# Designing a helical minibinder against CheW

A histidine in a loop of CheW marks the site considered here, with aromatic side chains on one side of it and a run of threonines on the other. CheW is a coupling protein of chemotaxis signalling, and this one comes from the Natrialbaceae.

Target sequence: MASAGNDDGSTTDDRVTVLTFDLDGDRYCVRTESVASVLGVTDEDAIATADDPWNAGVVSVSGNRIRVVDLPRAFNSTARTASRIDAPKLLVFSLTDGDGDYYGWLVDDVDVTRTVRTSSVEPTRTSTHTRHVKGRFDLDGETVVWLDERAIHG

Starting binder, 69 residues: SLTRLEFKLLYYDTYFEVGYAFRSGESEKKLEEYRAYVRREYKGDPEALRYILEHIEEIVREYEEWRRR

Predicted structure:
């Protein structure tokens, strides 16, 4: 039978460590624990044509296949991240899809790891309807949107 | 009214939901369910409702174009 979670009942001390990144003029974060690696994209022609509109291609790194997800395509940008940014980063998650490929998000840059209090998370104006957004923080005077990478990957 | 960032987040959400529908193998059924959900959920926000429904069709066309390759 399913076991109870590891609740200790202390919500005022709850913290989350997040990794921040920039994408198309806005700042986002995901839980650092979900991230396996951050890679520089060195050969954009190696991003093969995907047969799935969810991704911009697949790359192989050290024998691992990484499904590349280009979020700016989804925002209806006129340009892909690789076209706008000379040296984008690939934010690789630990989770794999049903074929054993890792997910990697193509982003403008990856910034820092920060630990924040979960009590400082505020709802976005649409977050009650948006399952892919956990909320937002104010970090050094900037809004940072906290994305739910597990919800996004399905 | 919604801000630029809020529209951007709605678009991301819509894009992911259409993607789930196509990956399910029952895209027509799942898209119908998603449209019904959106109409119910955003009933009081016609600006967001119109935005989502309009972009579902755009994103579906994108998926269909990919499948022809």
């Amino acid at each position: 039978m399913a076991s109870a979670g590891n609740d200790d009942g202390s919500t005022t001390d709850d913290r989350v460590t997040v990794l921040t990144f920039d994408l198309d003029g806005d700042r986002y974060c995901v839980r650092t624990e979900s991230v396996a690696s951050v890679l520089g994209v060195t050969d954009e022609d190696a991003i093969a044509t995907a047969d799935d509109p969810w991704n911009a291609g697949v790359v192989s790194v050290s024998g691992n296949r990484i499904r590349v997800v280009d979020l700016p395509r989804a925002f209806n940008s006129t340009a892909r991240t690789a076209s706008r940014i000379d040296a984008p980063k690939l934010l690789v998650f630990s989770l794999t899809d049903g074929d054993g490929d890792y997910y990697g998000w193509l982003v403008d840059d990856v910034d820092v790891t920060r630990t924040v209090r979960t009590s400082s998370v505020e709802p976005t104006r649409t977050s009650t309807h948006t399952r892919h957004v956990k909320g937002r923080f104010d970090l050094d005077g900037e809004t940072v949107v906290w994305l739910d990478e597990r919800a996004i990957h399905g | 009214s919604l801000t630029r960032l809020e529209f951007k987040l709605l678009y991301y959400d819509t894009y992911f939901e259409v993607g789930y529908a196509f990956r399910s193998g029952e895209s027509e059924k799942k898209l119908e369910e998603y449209r019904a959900y959106v109409r119910r959920e955003y009933k009081g926000d016609p600006e967001a409702l119109r935005y989502i429904l309009e972009h579902i069709e755009e994103i579906v066309r994108e998926y269909e174009e990919w499948r022809r390759r």

All structures and effects described here come from computational prediction, and real binding may differ.

The binder has three helices, the first of which makes most of the contacts. Each variant is built on the best design so far, the current lead, and compared with it.

## E17Q

Glu17, on the binder's first helix, forms a salt bridge with the target's Arg131 and rests against His132. Glutamine here is predicted to be damaging. It hydrogen bonds to His132, but the salt bridge is gone, so the negative charge probably matters.

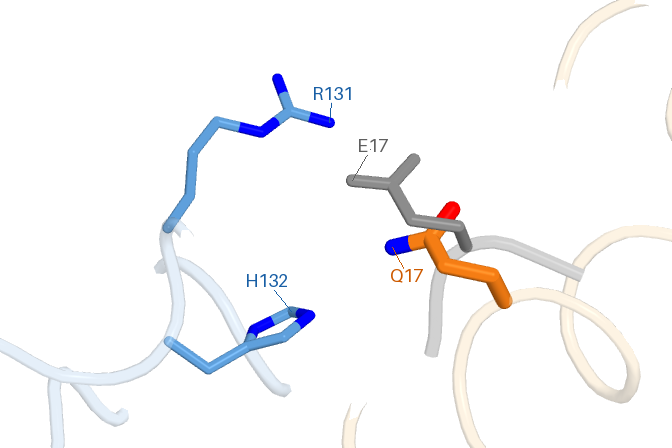
E17Q beside the target's Arg131 and His132, with the old side chain in gray, the new one in orange and target residues in blue. Throughout, dashed lines are the polar contacts of just the one model drawn; the text goes by what most predictions agree on, which may be fewer bonds.

## E58W

The binder's Glu58 lies on the third helix and has no stable contact with CheW. Tryptophan is predicted to be tolerated, with no real gain, and is not kept. It finds no lasting partner either, which likely explains why the added bulk achieves nothing.

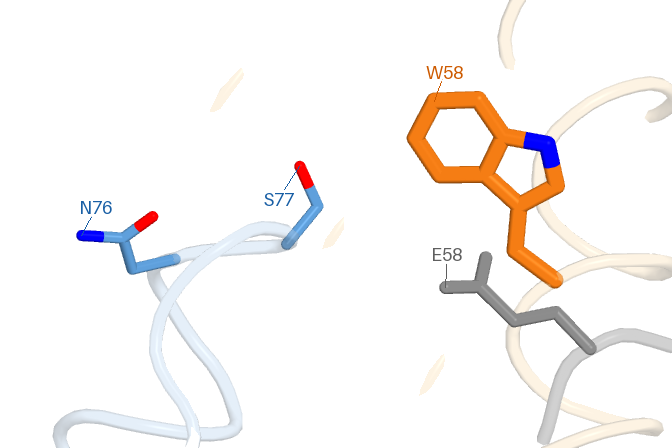
E58W with the target's Asn76 and Ser77.

## K8G

Lys8 of the first helix pairs with the target's Asp26, hydrogen bonds to the backbone of Asp24 and leans on Phe75. The prediction for glycine is severely damaging, and the binder no longer has a reliable placement. Losing these interactions is a plausible cause, and glycine may also loosen the helix.

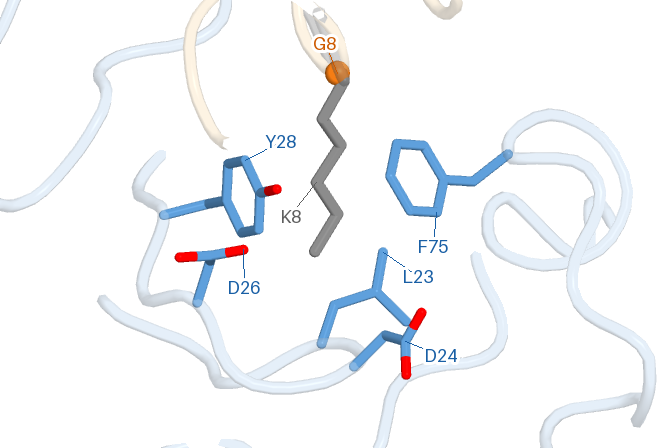
K8G, overlaid on the earlier design's pose, with the target's Leu23, Asp24, Asp26, Tyr28 and Phe75.

## L5E

One turn earlier, the binder's Leu5 lies against Asp26 and Val145 in the target's strands. Glutamate is predicted to be damaging, and the binding geometry becomes uncertain. A carboxylate would be poorly matched to a valine and repelled by an aspartate.

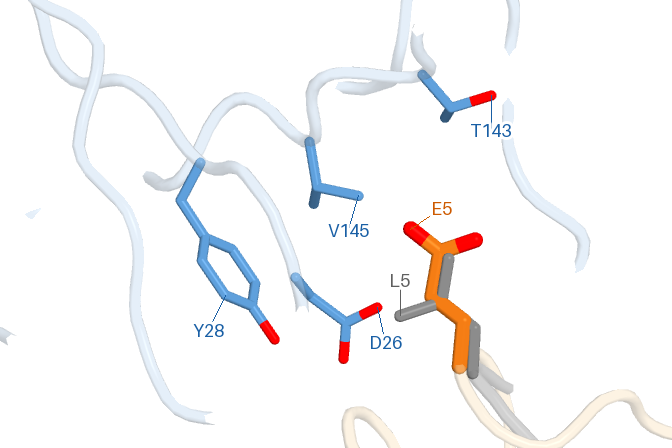
L5E with the target's Asp26, Tyr28, Thr143 and Val145.

## Y12I

Tyr12, midway along the binder's first helix, contacts Ala74 and Phe75 on a target helix. Isoleucine is predicted to be advantageous, and this variant becomes the current lead. Ile12 keeps the Phe75 contact, while the binder's Asp13 gains hydrogen bonds to the backbone of the target's Arg131 and His132. Although Leu5 and Lys8 lose some packing, the smaller hydrophobic side chain may let the helix settle better against that loop.

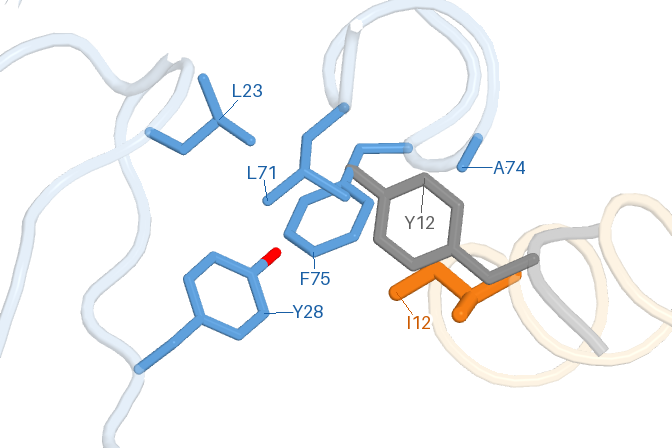
Y12I with the target's Leu23, Tyr28, Leu71, Ala74 and Phe75.

## K8R

In the current lead, Lys8 still engages the target's Asp26 and the backbone of Asp24. Arginine is predicted to be tolerated but no better, so lysine stays. Arg8 forms salt bridges with both aspartates and reaches Phe75, while the binder's Glu41 and Tyr42 slip off the target's His129. Either long, basic side chain seems to suit this acidic patch.

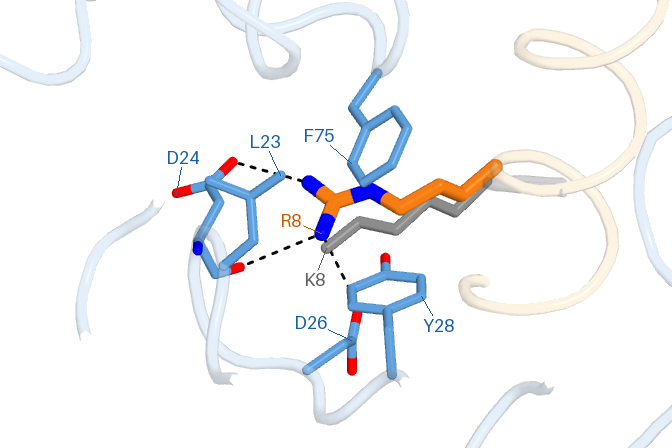
K8R with the target's Leu23, Asp24, Asp26, Tyr28 and Phe75.

## L5T

The binder's Leu5 now touches only the target's Val145. Shortening it to threonine has a damaging predicted effect. Thr5 merely grazes Arg136 and Thr143 of CheW, and is probably too short and polar to cover the valine.

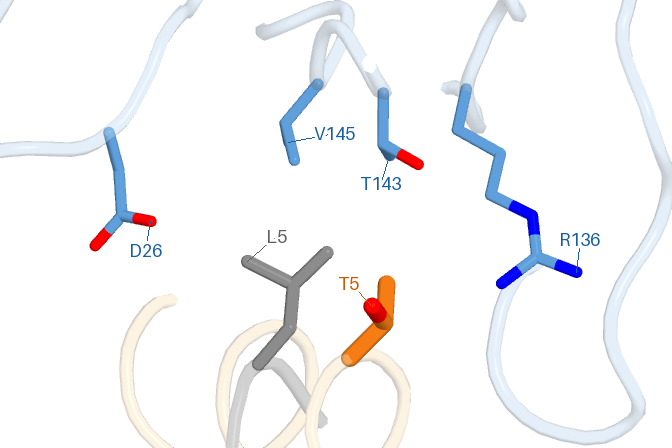
L5T with the target's Asp26, Arg136, Thr143 and Val145.

## D13Y

The binder's Asp13 sits against the target's Thr130 and hydrogen bonds to the Arg131 backbone and to both backbone and side chain of His132. Tyrosine is predicted to be highly damaging. Its ring lies on Thr130 and His132 but makes none of those bonds, and may be too large for the loop.

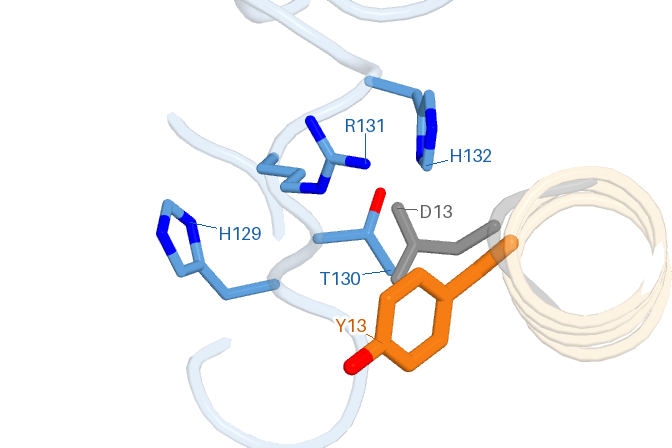
D13Y with the target's His129, Thr130, Arg131 and His132.

## D13G

Glycine removes the Asp13 side chain that bonds to this target loop. This substitution, too, is predicted to be damaging. Gly13 only brushes Thr130 and His132, and the binder's Leu10 shifts from the target's Thr126 to Thr128. Bulk therefore seems not to be the only problem at this position.

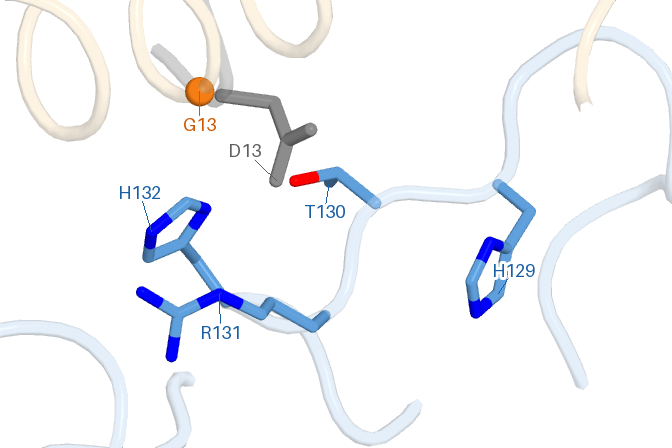
D13G with the target's His129, Thr130, Arg131 and His132.

## I12E

Ile12 of the current lead rests on the target's Phe75. A damaging effect is predicted for glutamate, even though it keeps that contact and adds hydrogen bonds to the target's Tyr28 and His132. The cost of stripping water from a charge among aromatic rings may outweigh the new bonds.

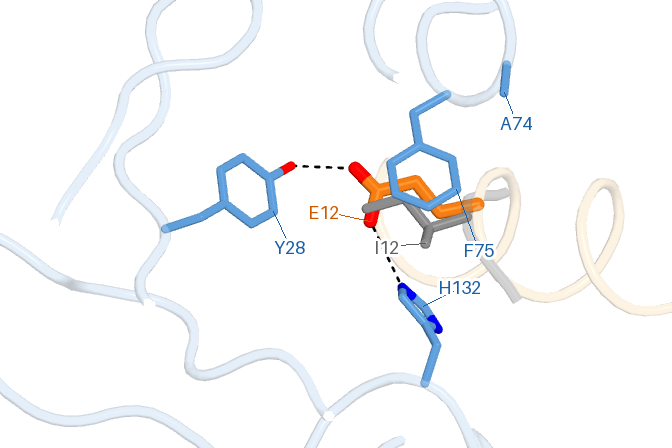
I12E with the target's Tyr28, Ala74, Phe75 and His132.

## L5N

Asparagine is close in size to Leu5, which covers the target's Val145, but is polar. The exchange is predicted to be damaging. Asn5 holds no persistent contact, and the binder's Arg4 loses its salt bridge with the target's Asp26. Together with glutamate and threonine, this suggests that the position needs a hydrophobic side chain.

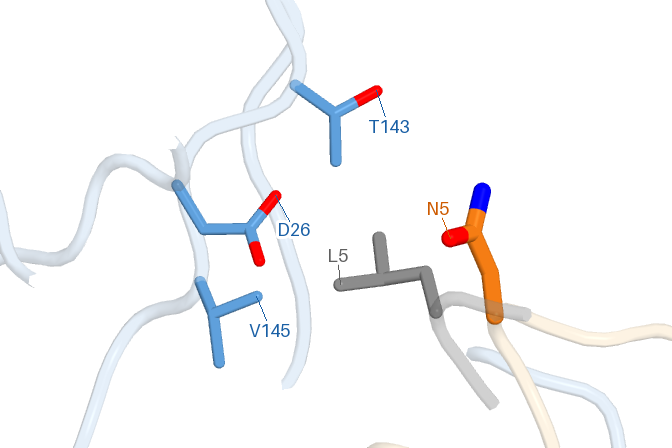
L5N with the target's Asp26, Thr143 and Val145.

## D13A

Alanine puts a methyl group in place of Asp13 and its hydrogen bonds to the target's Arg131 and His132. The predicted result is damaging. Ala13 still touches Thr130 but offers the loop no polar partner. Since alanine favors helices, the missing bonds are a likelier cause than an unsteady backbone.

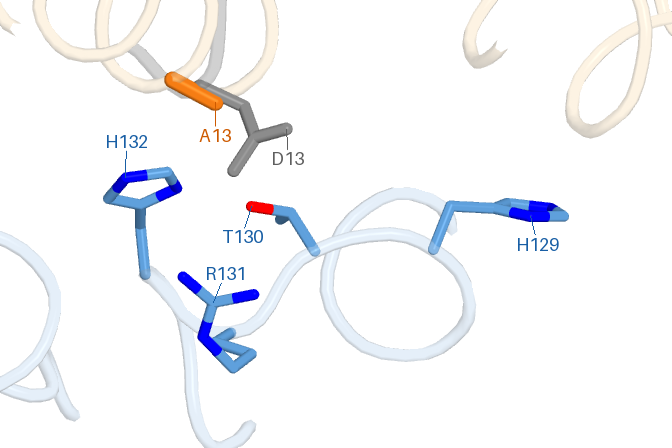
D13A with the target's His129, Thr130, Arg131 and His132.

## R23A

Near the end of the binder's first helix, Arg23 lies against the target's Trp54. Trimming it to alanine is predicted to be damaging. Ala23 has no lasting contact with CheW, which suggests that the long side chain is useful in covering the indole ring.

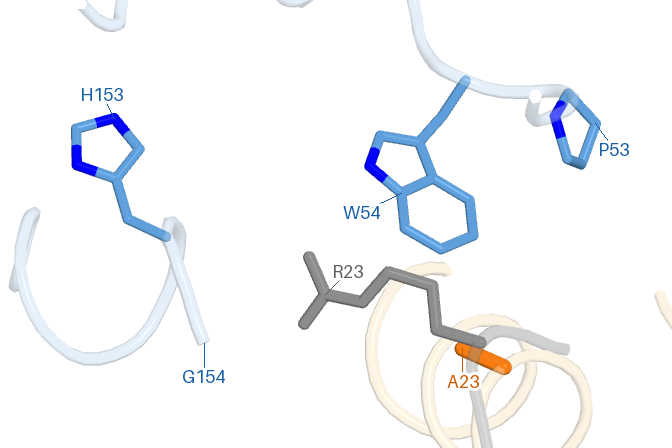
R23A with the target's Pro53, Trp54, His153 and Gly154.

## D13S

Serine replaces the carboxylate of Asp13, which bonds to the target's Arg131 and His132, with a hydroxyl. The variant is predicted to be tolerated, ranking about level with the current lead, which keeps its aspartate. Ser13 hydrogen bonds to Thr130 and His132. Set beside tyrosine, glycine and alanine, this implies that the loop needs a small hydrogen-bonding group more than a charge.

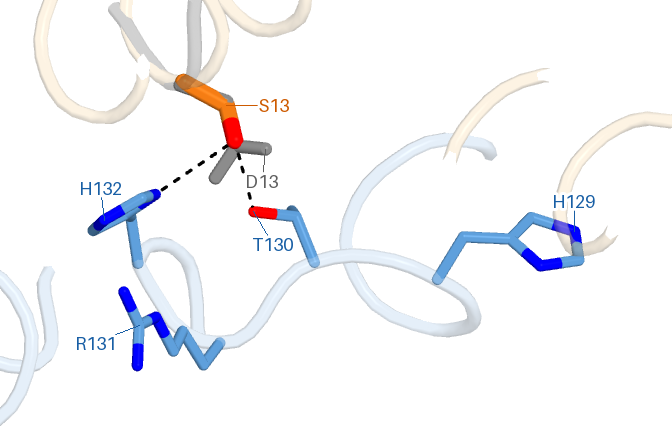
D13S with the target's His129, Thr130, Arg131 and His132.

## L9I

Leu9 on the binder's first helix sits among the target's Thr124, Val133 and Val145. Its isomer isoleucine is predicted to be advantageous and joins Ile12 in the current lead. Ile9 touches the same residues, and the binder's Lys8 loses its bond to the target's Asp24 backbone. The contacts do not explain the gain, though a closer fit of shape is possible.

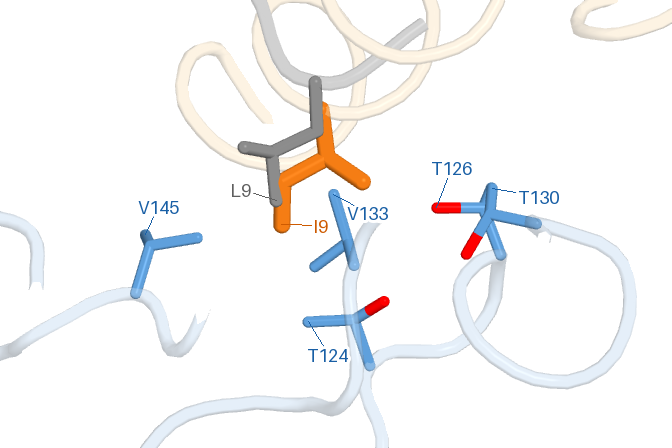
L9I with the target's Thr124, Thr126, Thr130, Val133 and Val145.

## Y20R

The binder's Tyr20 has several partners in the starting design, but in the current lead it only skims the target's terminal Gly154. For arginine the prediction is advantageous, and the substitution is kept. Arg20 hydrogen bonds to the backbone of the target's Ala151 and lies against Arg131. The new bond and packing may outweigh the repulsion between the two arginines.

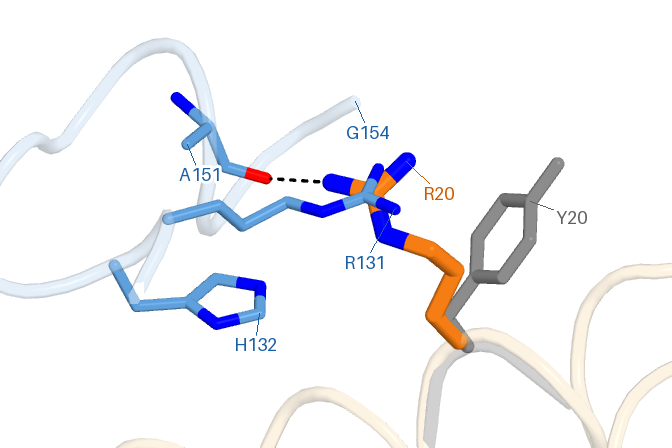
Y20R with the target's Arg131, His132, Ala151 and Gly154.

## The resulting design

The best design carries L9I/Y12I/Y20R. It is predicted to be far better than the starting binder, and its interface is modelled with confidence.

Final sequence: SLTRLEFKILYIDTYFEVGRAFRSGESEKKLEEYRAYVRREYKGDPEALRYILEHIEEIVREYEEWRRR

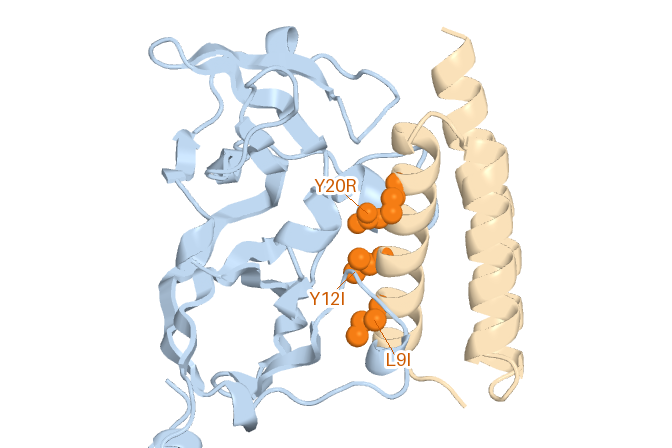
The final complex, with CheW in pale blue, the binder in pale orange and the side chains that differ from the start as orange spheres.

## What this site wants from a binder

The predictions favor a helix with a hydrophobic stripe: leucine at binder position 5 over the target's Val145, isoleucine at 9 by Thr124 and Val133, and isoleucine at 12 against Tyr28 and Phe75. The binder's Phe16 continues the stripe among Trp54, Phe75, His132 and Ile152, though no variant tests it.

Around this stripe, they favor lysine or arginine at binder position 8 for the target's Asp26, aspartate or serine at 13 for the His132 loop, and glutamate at 17 for Arg131. Arginine suits position 20, where it reaches the target's Ala151 backbone, and position 23, where it covers Trp54.

The predictions argue against polar or acidic residues at binder position 5, glutamate at 12, and neutralizing 17. They also disfavor cutting back the side chains at 8 and 23, and anything bulky or unable to hydrogen bond at 13.